Student: Which surface of the target does this binder cover?

Tutor: The target is an outer membrane lipoprotein-sorting protein from Lysobacter. A 90-residue minibinder lays its sheet across two short helices and their adjoining loops, where aspartates sit among nonpolar side chains. Every structure and outcome here is a computed prediction, untested by experiment.

Student: These are the sequences we begin with.

Target: MLMRLGALAVLCLAGPLWAGETAGDVADQGLVWVAEYQLHDAQGDRTLVVARDEKRVEYRTPGEPIRAWQQGSDGVVHRQIFPADRKVVVYTPGDLRALGHVVAWPKLSGLVDPTLLDQMQAVGDTRIAGEAAQRYRGAKDGLRIELSWLSTAALPAHYQSGRGKGRFELTLRKLERRAADEAFTATDEYRELDFADIGDMELDPFAKRYILQGF

Starting binder: MSRVEDLRIDFDKPYREIKNKRGQPVRFFRFELGGGRYRLLIRRYRDEDDDLMYYLKVKNKDTGEIRSVEVNAKRLRDEDVRRYVLELIE

Backbone model:
Amino acid sequence: MLMRLGALAVLCLAGPLWAGETAGDVADQGLVWVAEYQLHDAQGDRTLVVARDEKRVEYRTPGEPIRAWQQGSDGVVHRQIFPADRKVVVYTPGDLRALGHVVAWPKLSGLVDPTLLDQMQAVGDTRIAGEAAQRYRGAKDGLRIELSWLSTAALPAHYQSGRGKGRFELTLRKLERRAADEAFTATDEYRELDFADIGDMELDPFAKRYILQGF
Amino acid sequence: MSRVEDLRIDFDKPYREIKNKRGQPVRFFRFELGGGRYRLLIRRYRDEDDDLMYYLKVKNKDTGEIRSVEVNAKRLRDEDVRRYVLELIE
């Protein structure tokens, strides 16, 4: 019995399927979790919007640069996005390592270290912003932790560390799925700058502001 | 200066130095290659295990493509850098 030359048939199929899958995959991959939170910390209250799919997460807070992380083959790329300036400052994975930045994708994408759930006690169910969540209670580093977890979205509906005015607290206000082109900030027309090149741009008004503000 | 075989690096003369989150120096080196088509950026730093690292990043300025390699070495020689750069351009 001869081995078949099915490799030739497989090679012929790969090309057409690839083209069709690319078009279909873009349409199917258009849905992105978008979570709006009220964030409280020592500085007060503000809105945090998190947009996330399987390989990207974007954090948006009014008055701050938009922060984005994207998983790639070489690790996570970080981008700081400045819509008013139409600029993006890019940090490659190696740049982040050189700067000593620890990048933990599960915590970036889920807002909570997933190993924390293993250390907490399930204490019931709740509903927050119309979303069903599992409640957890625990302690870490001497602080009381309250967590309500959305298992489907892998995001918190509520997270609180500590008490009183100095507490850190996230409270979900709205959860939805959006198409990727609506969920993430479009930066196709923005100028991308390597963070190391900004020092060479002494006459550029954006670069001056970036350096002065310590971004 | 524009050809890779002419690349010479003085690792005692970075164009920029900053401190990482561990308070250790990160030293930056840069070169224009291929008539300005490519930019080589080198980061020399110590990682969390105190190993000396060289992060080499080559940007194709015509396409925006970035390719990179990271090397642990006590001393990176010019010929080693040239070899890595040729691989990253290819």

Each round swaps binder residues in the best design so far. What happens with p.Lys21Tyr and p.Arg39Asp?

Tutor: Predicted affinity is far lower, and no reliable pose emerges. The binder's loop residue Lys21 originally hydrogen-bonds to target Leu99, backbone to backbone, while its Arg39 forms a salt bridge with target Asp197. An aspartate facing that aspartate could repel it, though the swaps aren't separated here.

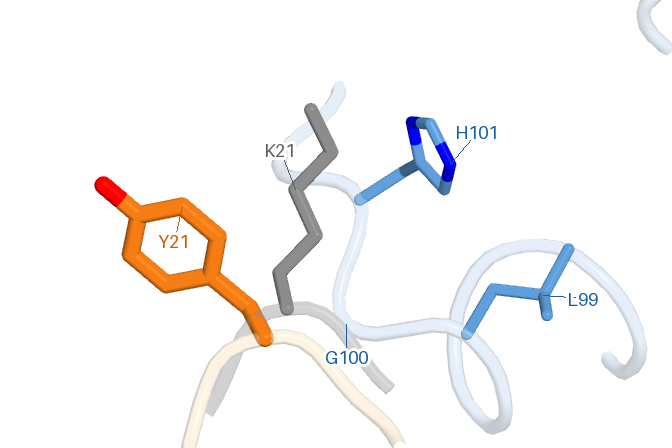
p.Lys21Tyr overlaid on the earlier pose by target Leu99, Gly100 and His101, with the old side chain gray, the new orange and the target blue. Each close-up shows one of several predicted models, with close polar atoms joined by dashes; only those that persist from model to model count as bonds in the text.

Student: And p.Lys21Asn with p.Arg39Lys?

Tutor: Predicted affinity is about the same. The binder's Asn21 keeps the backbone bond and adds a hydrogen bond to target Gly100. Its Lys39 stays positive, pairing with target Asp197 and Asp200. The starting design stays.

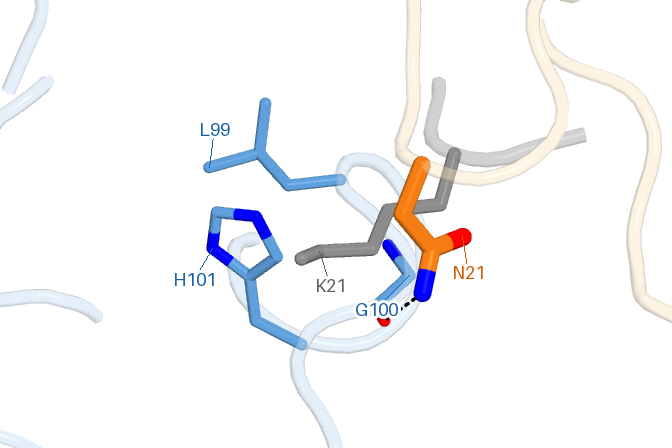
p.Lys21Asn beside target Leu99, Gly100 and His101.

Student: What about p.Arg39Lys with p.Ser68Gln, in the fifth strand?

Tutor: That is a poorer predicted binder, with no dependable placement. Lysine was just tolerated, so suspicion falls on the glutamine or the combination. The binder's Ser68 only grazes target Asp74, which explains little.

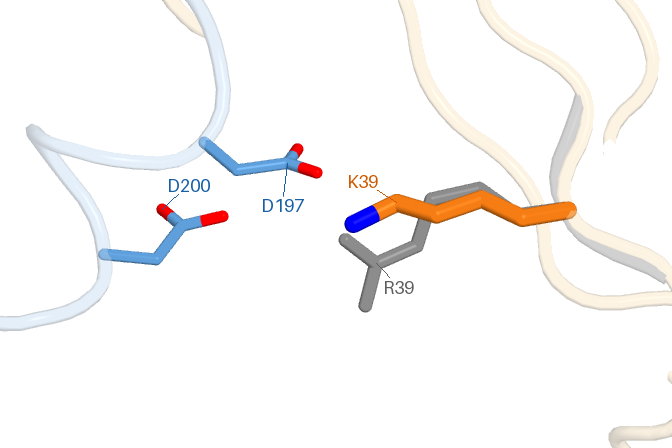
p.Arg39Lys overlaid on the earlier pose near target Asp197 and Asp200.

Student: How do p.Val26Ile and p.Lys57Asn fare?

Tutor: The variant is predicted to bind far worse, and its pose is uncertain. The binder's Val26 rests on target Ala98, and its Lys57 bridges target Asp95 and Asp194. Neutral asparagine cannot form salt bridges, a plausible cost, although the larger isoleucine may contribute.

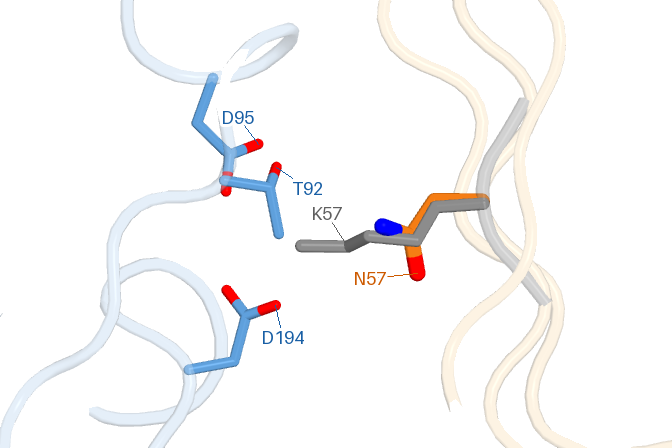
p.Lys57Asn overlaid on the earlier pose near target Thr92, Asp95 and Asp194.

Student: Next come p.Arg39Tyr and p.Arg43Lys, both in the third strand.

Tutor: Predicted affinity is much lower, without a trustworthy pose. Tyrosine removes the charge facing target Asp197. Lysine keeps the charge facing target Asp95 and Asp194, but with shorter reach. I suspect the tyrosine more, though neither is tested alone.

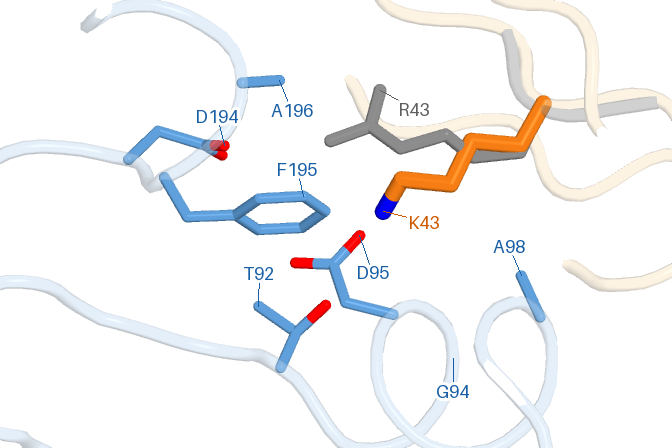
p.Arg43Lys overlaid on the earlier pose near target Asp95, Ala98 and Asp194.

Student: What do p.Ile18Leu and p.Phe28His do?

Tutor: They make a poorer predicted binder. The binder's Ile18 lies against target Leu99, which leucine only brushes. Its Phe28 covers target Phe195 and Ala196, whereas histidine makes no lasting contact. A more polar ring may suit that nonpolar patch less well.

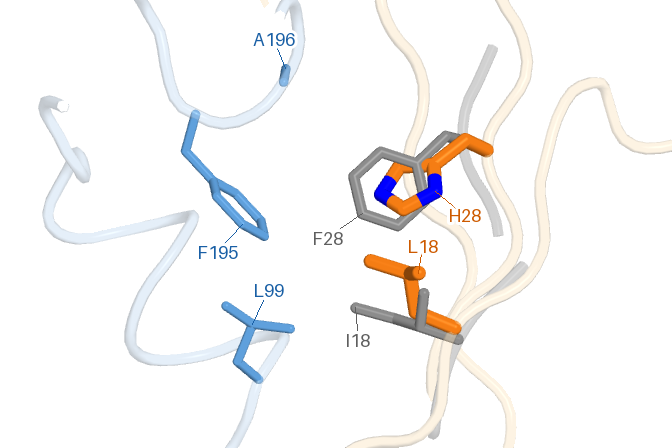
p.Phe28His and p.Ile18Leu near target Leu99, Phe195 and Ala196.

Student: And p.Phe28Ile, p.Met53Ile and p.Asn72Met together?

Tutor: This is a better predicted binder and becomes the best design so far. Yet none of the new side chains touches the target steadily, so the phenylalanine's packing is evidently dispensable. Elsewhere, binder Tyr15 gains a hydrogen bond to target Asp200, binder Lys59 pairs with target Asp197, and target Asp194 changes partner from binder Arg43 to Arg39. The benefit may be indirect, and no single swap can be credited.

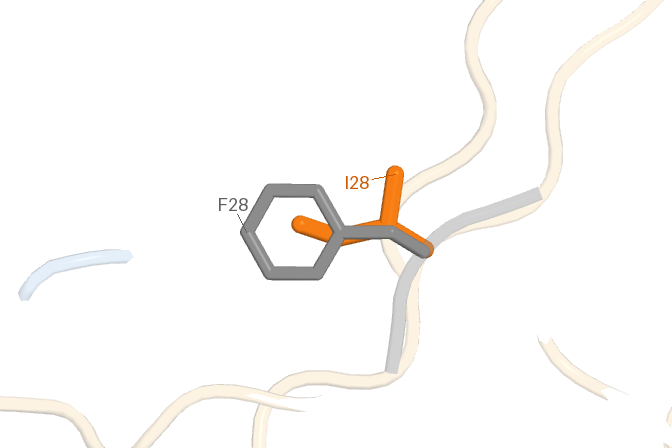
p.Phe28Ile with the old binder overlaid on the new pose and no target residue close enough to draw.

Student: What of p.Asp80Glu, in the binder's helix, and p.Glu90Gln, at its end?

Tutor: Predicted affinity is higher, and both swaps carry forward. Neither position holds a steady contact before or after, so the contacts don't explain the gain.

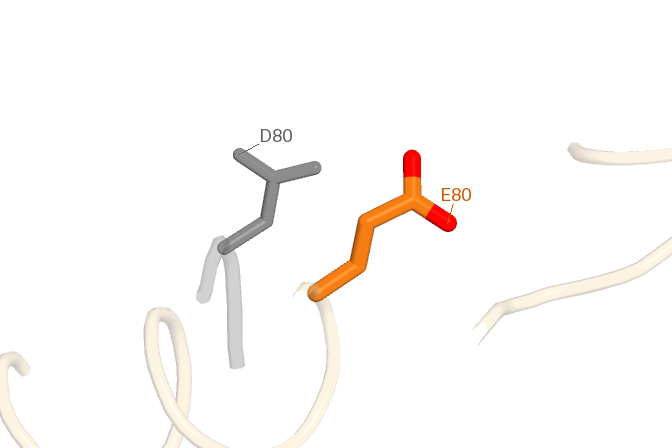
p.Asp80Glu, with no target residue near enough to show.

Student: How about p.Arg22Tyr, in a loop, with p.Leu41Tyr, in the third strand?

Tutor: The design is predicted to bind better, making it the best design so far. Binder Tyr22 settles against target Gly100, which arginine only skimmed. Binder Tyr41 trades leucine's contact with target Ala196 for packing against target Asp194 and Asp197, hydrogen-bonding to the latter. A ring with a hydroxyl can supply both kinds of contact. The pose also shifts, bringing binder Ile18 and Ile28 onto target Phe195, so the cause of the gain is unresolved.

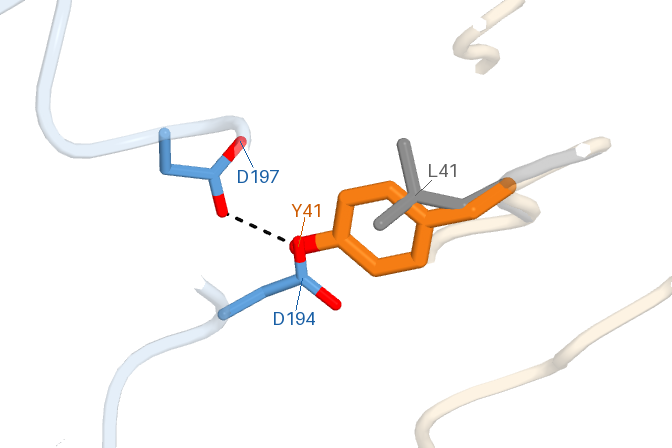
p.Leu41Tyr by target Asp194 and Asp197, with the old binder overlaid on the new pose.

Student: Then p.Tyr41Phe, p.Tyr55Ala and p.Met72Ser?

Tutor: Predicted affinity is lower. Binder Phe41 still packs but lacks the hydroxyl that bonds to target Asp197. Binder Ala55 gives up tyrosine's hydrogen bond to target Thr92 and its cover over target Gly94 and Asp95. Binder Ser72 loses a backbone bond that Met72 has by now formed with target Leu8. Any of these losses could matter.

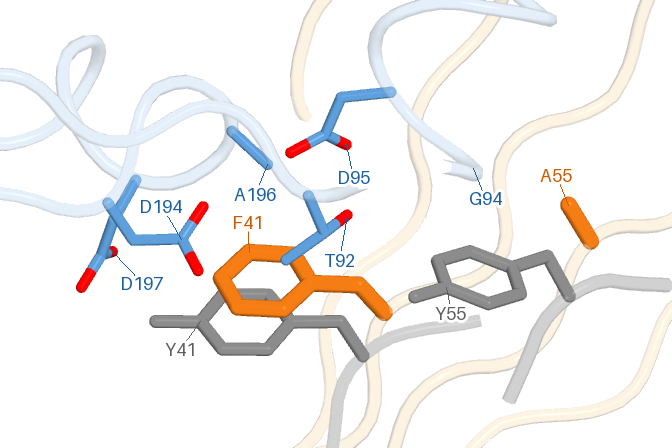
p.Tyr41Phe and p.Tyr55Ala near target Thr92, Gly94, Asp95 and Asp197.

Student: What follows from p.Arg16His, p.Tyr41Ser and p.Glu70Thr?

Tutor: Predicted affinity is essentially unchanged, so the swaps aren't kept. Binder His16 still touches target Gly199 but drops arginine's salt bridge to target Asp200. Binder Ser41 hardly reaches target Asp194, and binder Thr70 loses glutamate's bridge to target Arg97. The pose moves, and these contacts appear less essential than they look.

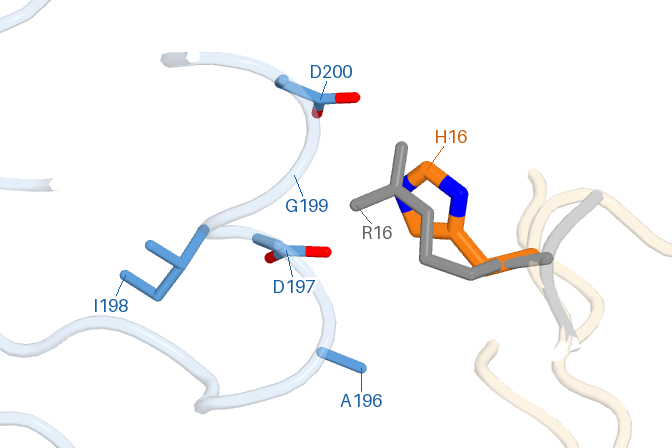
p.Arg16His beside target Ala196, Gly199 and Asp200.

Student: And p.Arg67Pro with p.Glu70Tyr, both in the fifth strand?

Tutor: The variant is predicted to bind about as well, and the best design so far stands. Binder Pro67 loses arginine's contact with target Leu13. Binder Tyr70 exchanges the salt bridge and a backbone bond to target Val10 for packing on target Gly94 and Arg97, plus a hydrogen bond to that glycine's backbone. Gains may offset losses.

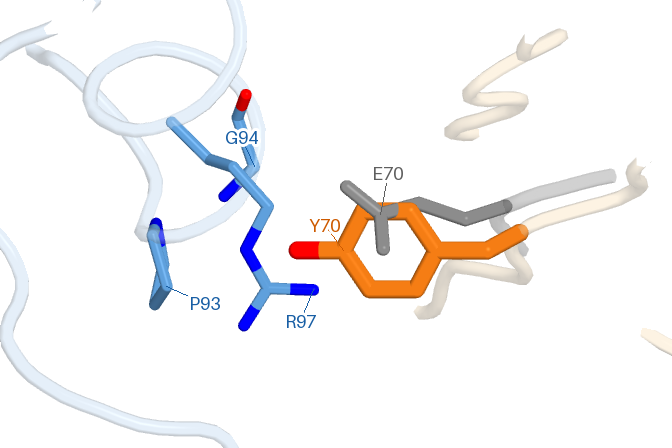
p.Glu70Tyr beside target Pro93, Gly94 and Arg97.

Student: How does the set p.Tyr41Phe, p.Lys57Phe and p.Glu70Ala do?

Tutor: It is a far poorer predicted binder, with no convincing pose. Binder positions 41 and 70 have tolerated other changes, which points toward Lys57. Phenylalanine there would leave target Asp95 and Asp194 facing a greasy ring in place of a positive charge. That remains an inference.

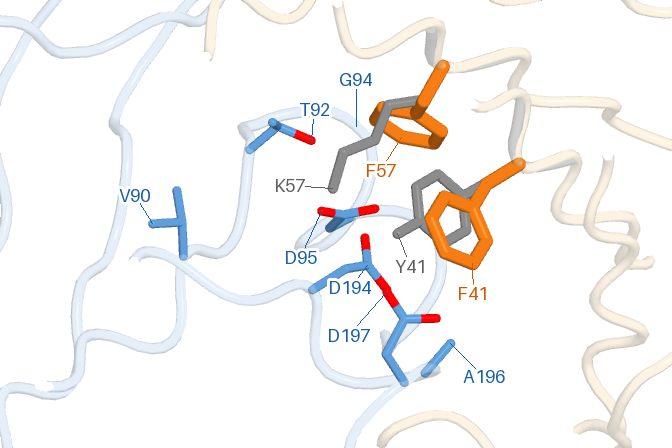
p.Lys57Phe and p.Tyr41Phe overlaid on the earlier pose near target Asp95, Asp194 and Asp197.

Student: What about p.Tyr45Gly, p.Ile66Met and p.Val71Met?

Tutor: Predicted affinity ends up far lower. Binder Gly45 has no side chain to replace tyrosine's packing on target Arg97 and Ala98. Binder Met66 loses isoleucine's backbone bond to target Ala14, and binder Met71 loses valine's contact with target Ala7. Isoleucine and valine favor strands, so replacing them may loosen the fifth strand's pairing with the target's N-terminal segment.

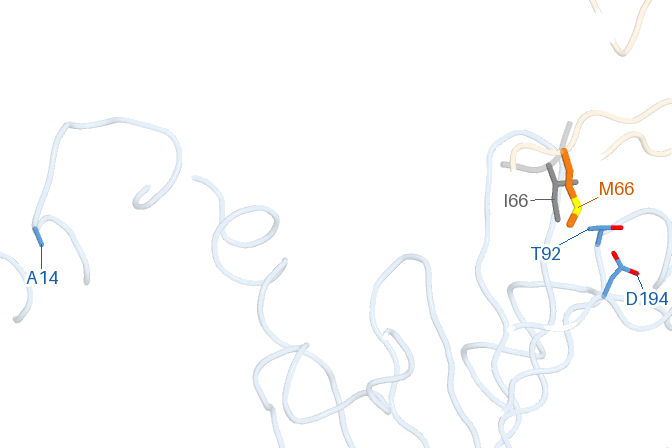
p.Ile66Met near target Ala14, Thr92 and Asp194.

Student: And p.Lys21Tyr, p.Arg30Lys and p.Arg43Thr?

Tutor: Predicted affinity holds roughly level, and nothing carries forward. Binder Tyr21 keeps the backbone bond to target Leu99, and binder Lys30 keeps the bridges to target Asp197 and Asp200. Binder Thr43 loses those to target Asp95 and Asp194, apparently at little cost. This tolerance suggests that binder position 39 drove the losses in the first and fifth rounds, although the surrounding design now differs.

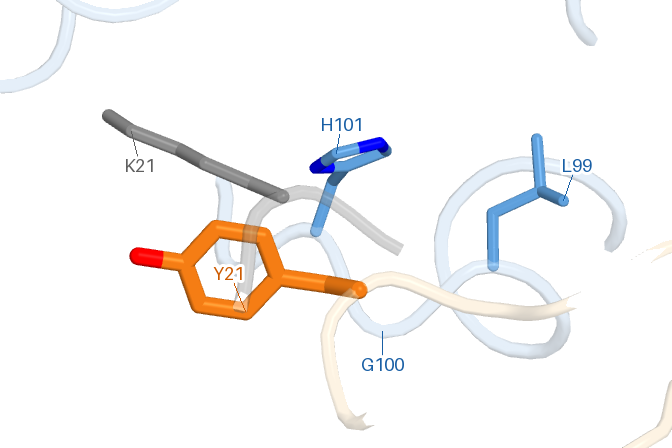
p.Lys21Tyr against target Leu99, Gly100 and His101.

Student: What happens with p.Lys57Arg, p.Val71Trp and p.Met72Trp?

Tutor: That design is predicted to bind much worse. Binder Arg57 preserves the bridges to target Asp95 and Asp194, and binder Trp71 still touches target Ala7. Binder Trp72 exchanges the backbone bond to target Leu8 for contacts with target Arg4 and Gly6, while binder Ile18 and Ile28 leave target Phe195. The bulky rings may disturb the fit, but arginine isn't cleared.

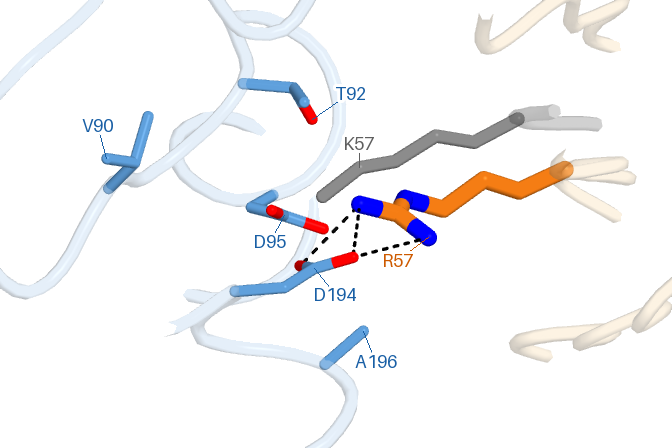
p.Lys57Arg near target Thr92, Asp95 and Asp194.

Student: So which design is best overall?

Tutor: The one from the ninth round, a far better predicted binder than the start, with a confidently modelled interface. It carries p.Arg22Tyr, p.Phe28Ile, p.Leu41Tyr, p.Met53Ile, p.Asn72Met, p.Asp80Glu and p.Glu90Gln.

Final binder: MSRVEDLRIDFDKPYREIKNKYGQPVRIFRFELGGGRYRLYIRRYRDEDDDLIYYLKVKNKDTGEIRSVEVMAKRLRDEEVRRYVLELIQ

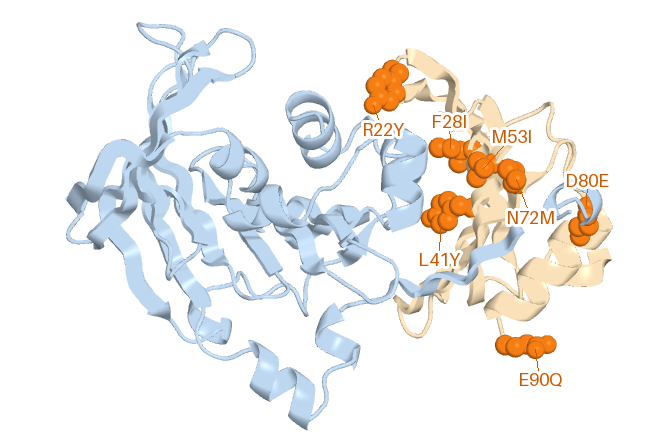
The whole final complex, with the target pale blue, the binder pale orange and the changed side chains as orange spheres.

Student: What does this target want from a binder?

Tutor: The predictions favor positive side chains at binder positions 30, 39 and 57, facing target Asp95, Asp194, Asp197 and Asp200. They favor nonpolar residues at binder 18 and 28 over target Phe195, and tyrosines at binder 45 and 55 along the helix bearing target Gly94 and Ala98. Binder residues 66 to 72 pair as a strand with target Leu8 to Ala14, seemingly best with Ile66 and Val71. Binder positions 16, 21, 41, 43 and 70 accept some variety.

The predictions disfavor removing the charge at binder 39 or 57, stripping the rings from 45 or 55, and putting tryptophans at 71 and 72. Since the swaps always come in groups, each of these preferences is an inference.